# A minibinder for a Bacillota GNAT acetyltransferase domain

The binder covers a run of β-strands on the target, an acetyltransferase (GNAT) domain-containing protein from Bacillota, along with the neighboring helices and a loop near the N-terminus. This surface offers backbone groups for strand pairing, hydrophobic patches and scattered charges.

Target sequence: MVGSRIIGSVRAYEENNTCKVGKLIVHPDYENKGIATRLMSELEARFQHCKRYELYTGFKSERNLYLYDKLGYRKFKTIEVHDHLSFVYLEKYR

Starting binder, 84 residues: MSEEEELFKLLEELFKKLEKKFKVFSKDVDPKFAKGMAITLMSNGELHIFPPVKKMTKKQRKKVREFIKEQEKEVENYKVKVEQ

Binder strand 1 pairs with target L24 and V26, while strand 2 runs along target I7 to A12. The binder's helices add side-chain contacts around target R5, I6, R11 and K23. All structures here are computed, so every effect on binding is a prediction rather than a measurement. Each round makes substitutions in the baseline, the best design so far, and is judged against it.

## Helix 1 and the ends of strand 2

Round 1 introduces E12I and M42H, and the model suggests that they leave affinity where it was. In binder helix 1, isoleucine gives up the salt bridge from E12 to target R11. In strand 2, histidine stays against target R5 and I6 but loses methionine's contact with S4. The salt bridge appears dispensable, and the starting design remains the baseline.

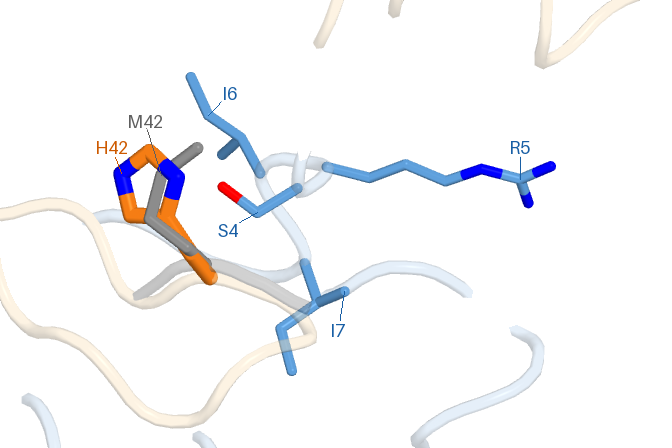
M42H beside target S4, R5, I6 and I7, with the old side chain in gray, the new one in orange and target residues in blue. Throughout, dashed lines are the polar contacts of just the one model drawn; the discussion ignores those that don't recur across predictions.

Round 2 tries E19R with K32R: a probable wash for predicted binding. Reversing the charge in helix 1 removes a salt bridge to target K23 and most of the packing against K23 and I25. In the loop before strand 2, arginine keeps lysine's contacts with target Y13 and E15 and adds a hydrogen bond to Y13. The changes may offset each other, or both may matter little.

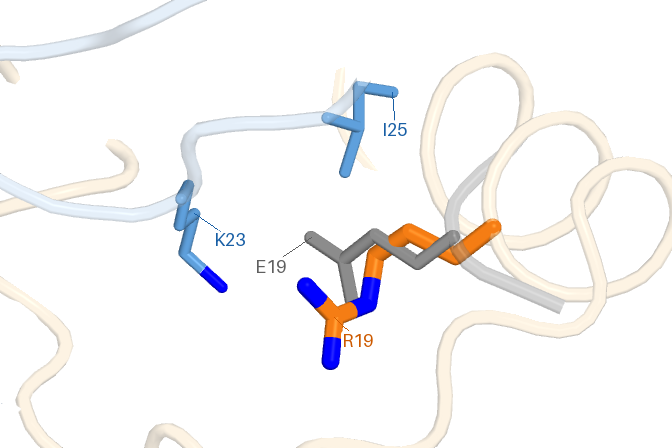
E19R with target K23 and I25.

Carrying S43Q and Y78N in round 3, the binder is expected to bind like the baseline. Just past strand 2, glutamine keeps the backbone pairing with target R5 and reaches I7 and Y30, but loses serine's hydrogen bond to S4. In the binder's tail, asparagine only grazes target R5, whereas tyrosine lies against R5 and H27 and bonds to the I6 backbone. Contacts shift around this rim with no evident profit.

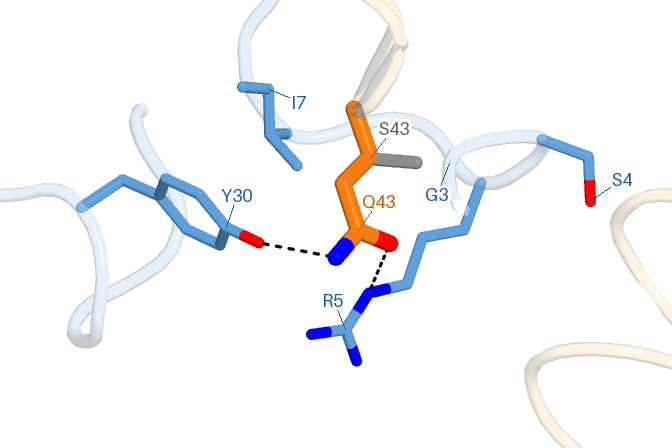
S43Q among target S4, R5, I7 and Y30.

In round 4, K32F with Y78Q has no predicted effect on binding. Phenylalanine exchanges lysine's contacts with target Y13 and E15 for packing against R11, A12 and G22. Glutamine at binder position 78 only brushes target R5 and H27. Together with round 3, this suggests that the tail tyrosine is replaceable.

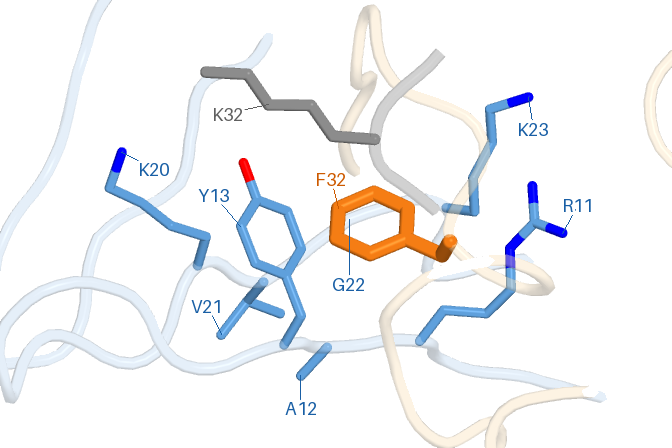
K32F near target R11, A12, Y13 and G22, with the old binder laid onto the new pose.

## Strand 2 and the patch around target I6 and I25

Round 5 makes E19D and L41S, and the modeled affinity stays about level. The shorter aspartate holds the salt bridge to target K23 but no longer reaches I25. In strand 2, serine sits against target G8 and L39 in place of leucine's partners, I7 and I35. The backbone hydrogen bonds to target I7 and G8 survive, which may be why so small a side chain is tolerated.

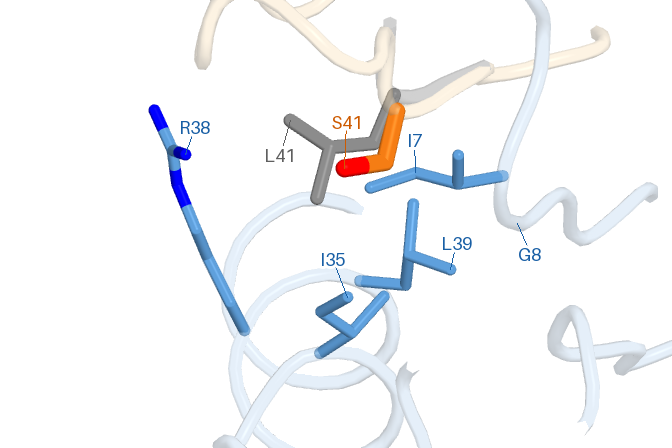
L41S with target I7, G8, I35, R38 and L39.

Round 6 pairs F15Q with T40Q: a large predicted impairment. In the baseline, F15 of binder helix 1 rests against target R11, and T40 of strand 2 lightly touches target G8 and S9. The variant cannot be placed reliably on the target, so there are no new contacts to interpret. Losing the ring might disturb the interface or the binder's own packing, but neither substitution is tested alone.

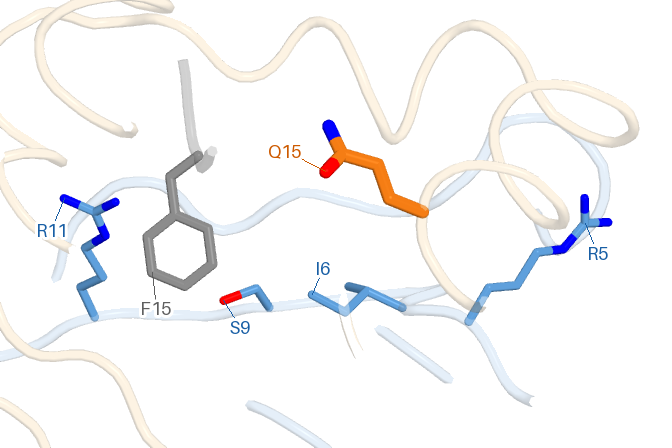
F15Q near target R5, I6, S9 and R11, with the variant laid onto the earlier design's pose.

With F22E and I39E in round 7, the binder is predicted to bind far worse than the baseline. Binder F22, just before strand 1, covers target I6, I7, I25, V26 and H27, while I39 in strand 2 meets target E42 and L43. No dependable bound arrangement emerges for the variant. Burying carboxylates among hydrophobic groups is costly, and one would lie near target E42, so either substitution could be responsible.

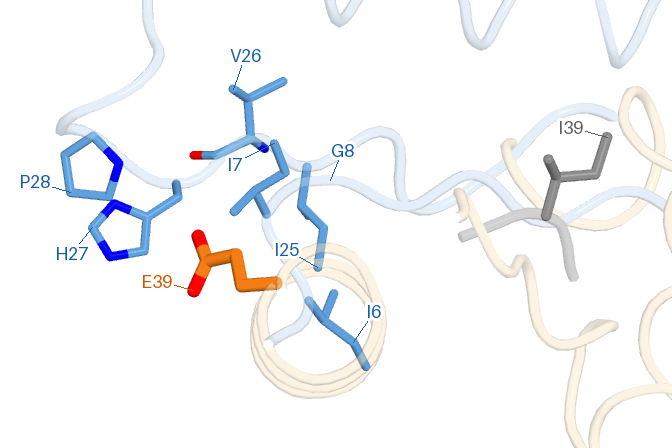
I39E, with the variant laid onto the earlier design's pose and target I6 to G8 and I25 to P28 drawn.

In round 8, F22L with G36N weakens predicted binding. Leucine still meets target I25, V26 and H27 but misses I6 and I7, and binder K23 loses contact with target E31. Asparagine at loop position 36 makes only the faint contact with target A12 and Y13 that glycine does. The cost could come from leucine's fit or from replacing a flexible glycine.

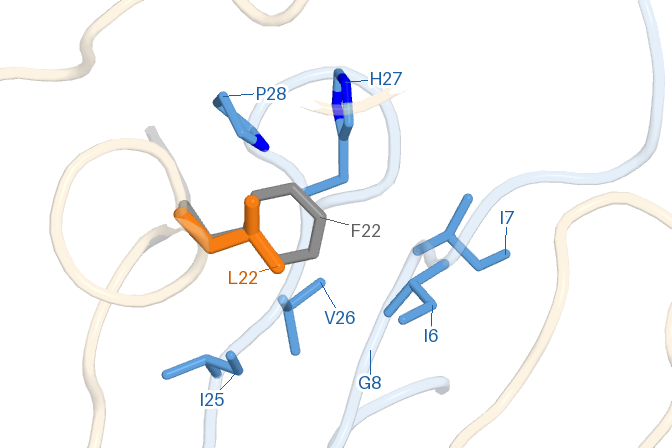
F22L with target I6, I7, I25, V26 and H27.

Round 9 brings L41M and K81E, which the model suggests leave affinity unchanged. Methionine preserves leucine's strand pairing and its packing with target I7 and I35, and also reaches R38. The new glutamate in the tail scarcely meets target R5. As in round 5, binder position 41 seems permissive while its backbone stays paired.

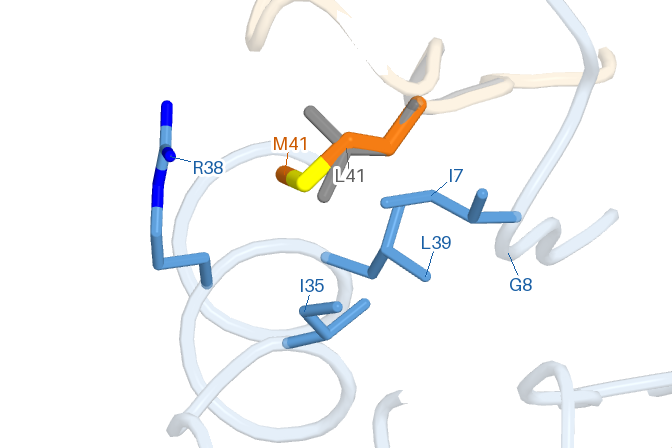
L41M beside target I7, G8, I35 and R38.

Round 10 tests F22A with L47V: another probable wash in the model. Alanine retains only target I25 from the patch that the ring covers, and valine in strand 3 touches target E42 as leucine does. Binder L41 gains contact with target R38 and L39, but the contacts do not clearly explain why such a truncation is tolerated. Loss of the ring alone is therefore an inadequate explanation for rounds 7 and 8.

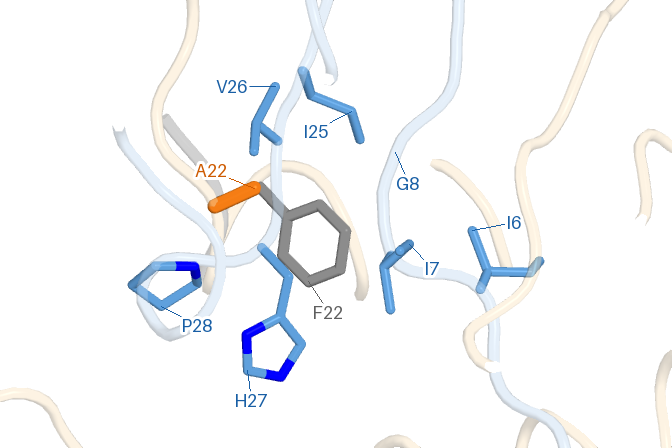
F22A with target I6, I7, I25, V26 and H27.

## Strand 1 and its flanking loops

Carrying E19N and K27V in round 11, the binder is expected to match the baseline, which is still the starting design. Asparagine touches target K23 but cannot form a salt bridge. Just after strand 1, valine keeps lysine's backbone bond to target Y56 and its packing with Y56 and F87, and adds T57. A nonpolar residue evidently fits here, though this pair brings no net gain.

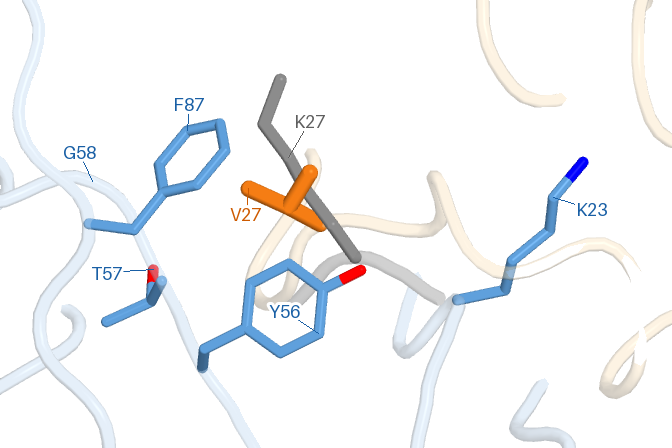
K27V beside target Y56, T57 and F87.

In round 12, K27F with V29P improves predicted binding. Phenylalanine lies against target Y56, T57 and F87 with the backbone bond to Y56 intact. Proline meets target Y13, where valine has no steady partner. Nearby, binder S26 gains hydrogen bonds to target Y68 and the G22 backbone while losing its bond to the K23 backbone, and binder D28 forms a salt bridge with target R11.

An aromatic ring plausibly suits its aromatic neighbors, and proline may hold the loop in a favorable shape, but their contributions cannot be separated. Both substitutions enter the baseline.

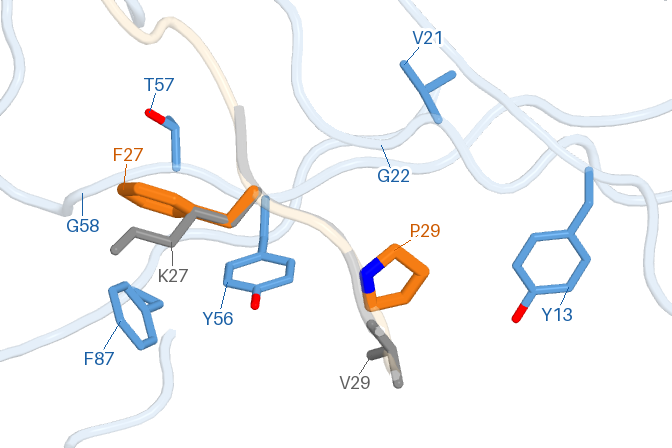
K27F and V29P with target Y13, Y56, T57 and F87.

Round 13 adds F25L and L41F, and the model puts affinity about level with the new baseline. In strand 1, leucine keeps the backbone hydrogen bonds and trades contact with target L67 for I25. In strand 2, phenylalanine spreads onto target G8, R38 and L39 as well as I7 and I35. Covering more of this helix brings no apparent benefit in this pairing.

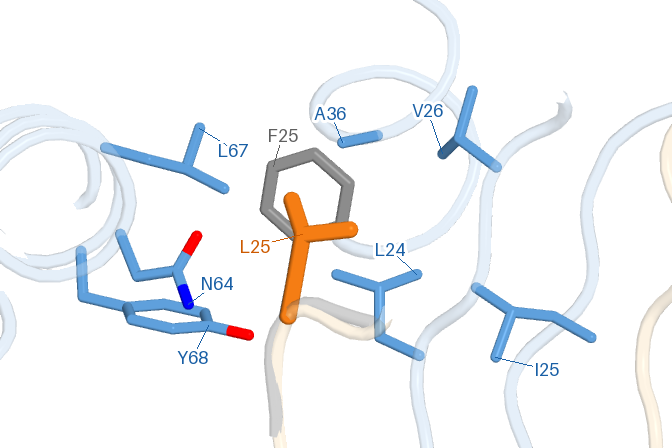
F25L among target L24, I25, V26, N64 and L67.

Round 14 combines F22I and S26N: a probable impairment of modeled binding. Isoleucine loses the ring's contact with target I6 and I7. In strand 1, asparagine replaces serine's hydrogen bonds to target G22, L24 and Y68 with bonds to the K23 and Y56 backbones. Its neighbors also lose backbone bonds, binder F25 to target Y68 and binder F27 to target Y56. The larger side chain may upset a closely fitted polar network, although F22I could share the blame.

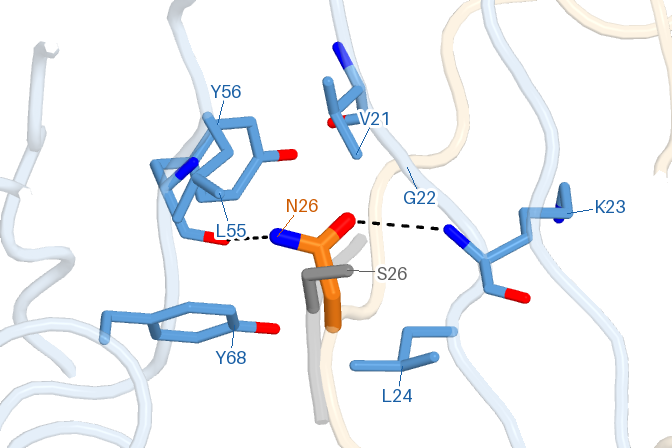
S26N with target G22, K23, L24, Y56 and Y68.

With F22R and Q71W in round 15, the binder is predicted to bind far worse than the baseline. Arginine bonds to the target I6 backbone and touches I25 and H27, but loses packing with I6, I7 and V26. In helix 2, tryptophan lies across target S4, R5 and I6 without glutamine's hydrogen bonds to the backbone there. Binder S26 also loses its bonds to target G22, L24 and Y68. A charge on a largely hydrophobic patch is a plausible cause, as in round 7, but so is the bulky tryptophan.

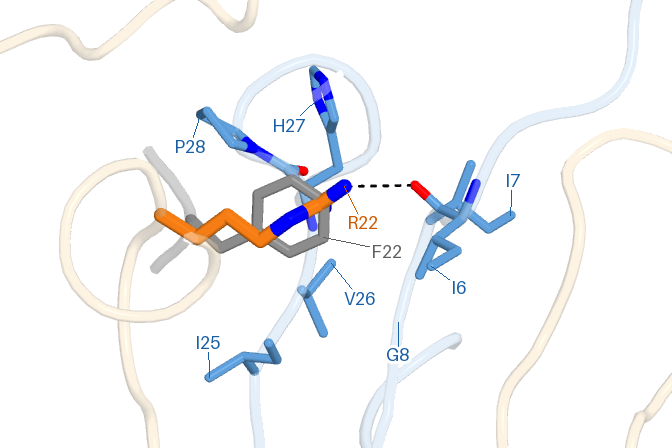
F22R beside target I6, I7, I25, V26 and H27.

In round 16, V24A with F25G has no appreciable effect on computed binding. Alanine loses valine's backbone bond to target N64 and makes only glancing contacts. Glycine removes the ring's packing against target L24, V26, N64 and L67, yet keeps backbone bonds to L24, N64 and Y68. This stretch may depend mainly on its backbone, and new contacts between binder D28 and target Y56 may compensate.

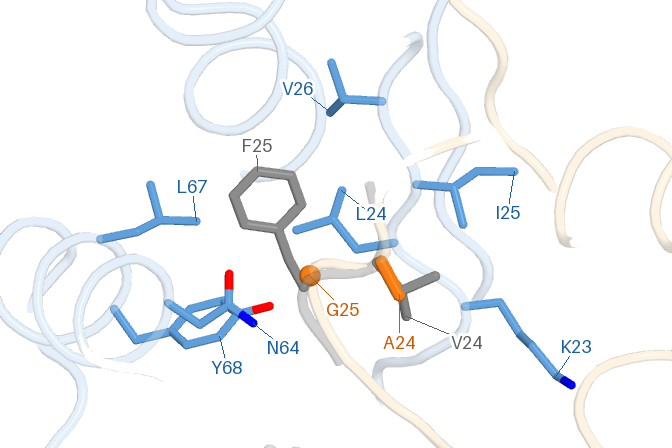
V24A and F25G with target L24, I25, V26, N64, L67 and Y68.

Round 17 makes F33K and A38I, and the model suggests that affinity is higher than before. In the baseline, binder F33 lies in the loop before strand 2, against target R11 to Y13 and K20 to G22. Lysine exchanges that packing for a salt bridge with target E15, while binder P29 gains contact with target V21. In strand 2, isoleucine rests against target R11, which alanine hardly reaches.

Charge pairing with target E15 and nonpolar cover for the stem of R11 could each help, but neither is isolated. The gain comes even though binder E12 loses its salt bridge to target R11 and binder K35 brings a like charge close to it. Both substitutions are kept.

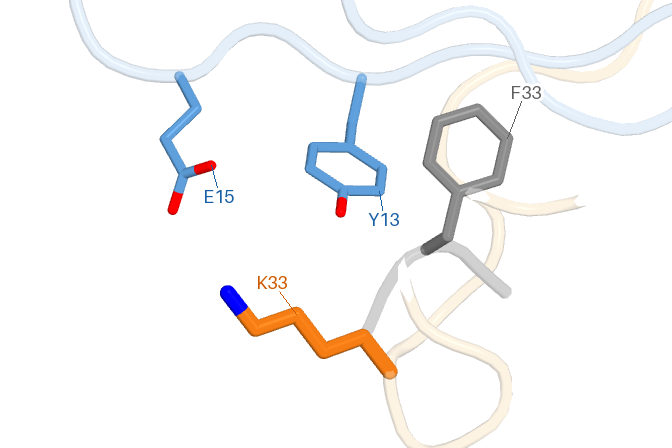
F33K with target Y13 and E15, with the old binder laid onto the new pose.

## The whole interface

The best design carries K27F, V29P, F33K and A38I. It is predicted to bind far better than the starting design, and its interface is modeled with confidence.

Final sequence: MSEEEELFKLLEELFKKLEKKFKVFSFDPDPKKAKGMIITLMSNGELHIFPPVKKMTKKQRKKVREFIKEQEKEVENYKVKVEQ

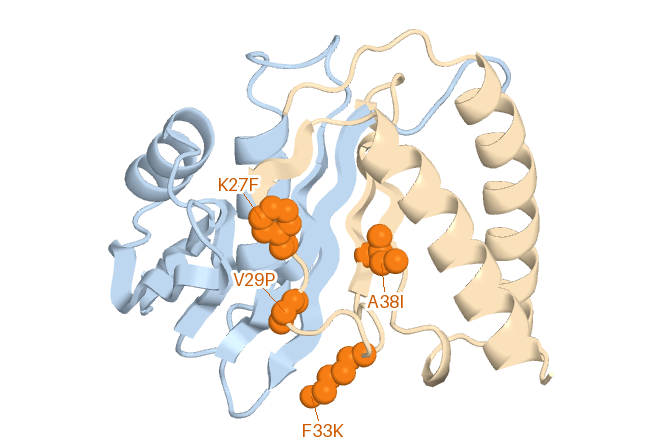
The final complex, with the target in pale blue, the binder in pale orange and side chains that differ from the start as orange spheres.

The predictions favor a binder that preserves backbone pairing along both stretches of the target: binder positions 23, 25 and 27 with target V26, L24 and Y56, and binder positions 37 to 43 with target A12 back to R5. Side chains at binder positions 25 and 41 can vary widely while that pairing holds, and those at 12, 19, 32 and 78 also appear replaceable.

The predicted gains lie in the connecting loop and early strand 2, and they come as pairs. One is an aromatic residue at binder position 27, against target Y56 and F87, with proline at 29 beside target Y13. The other is a positive residue at binder position 33, facing target E15, with a branched hydrophobic residue at 38 against target R11.

The cautions also rest on paired substitutions. On the binder, the predictions favor keeping hydrophobic F15 and I39, the small hydrogen-bonding S26, and G36, T40 and Q71. Phenylalanine is the safest choice at position 22, although alanine is tolerated in one pairing. Above all, they favor avoiding charge at binder positions 22 and 39, glutamines at 15 and 40 together, and a bulky ring in place of the hydrogen-bonding glutamine at 71.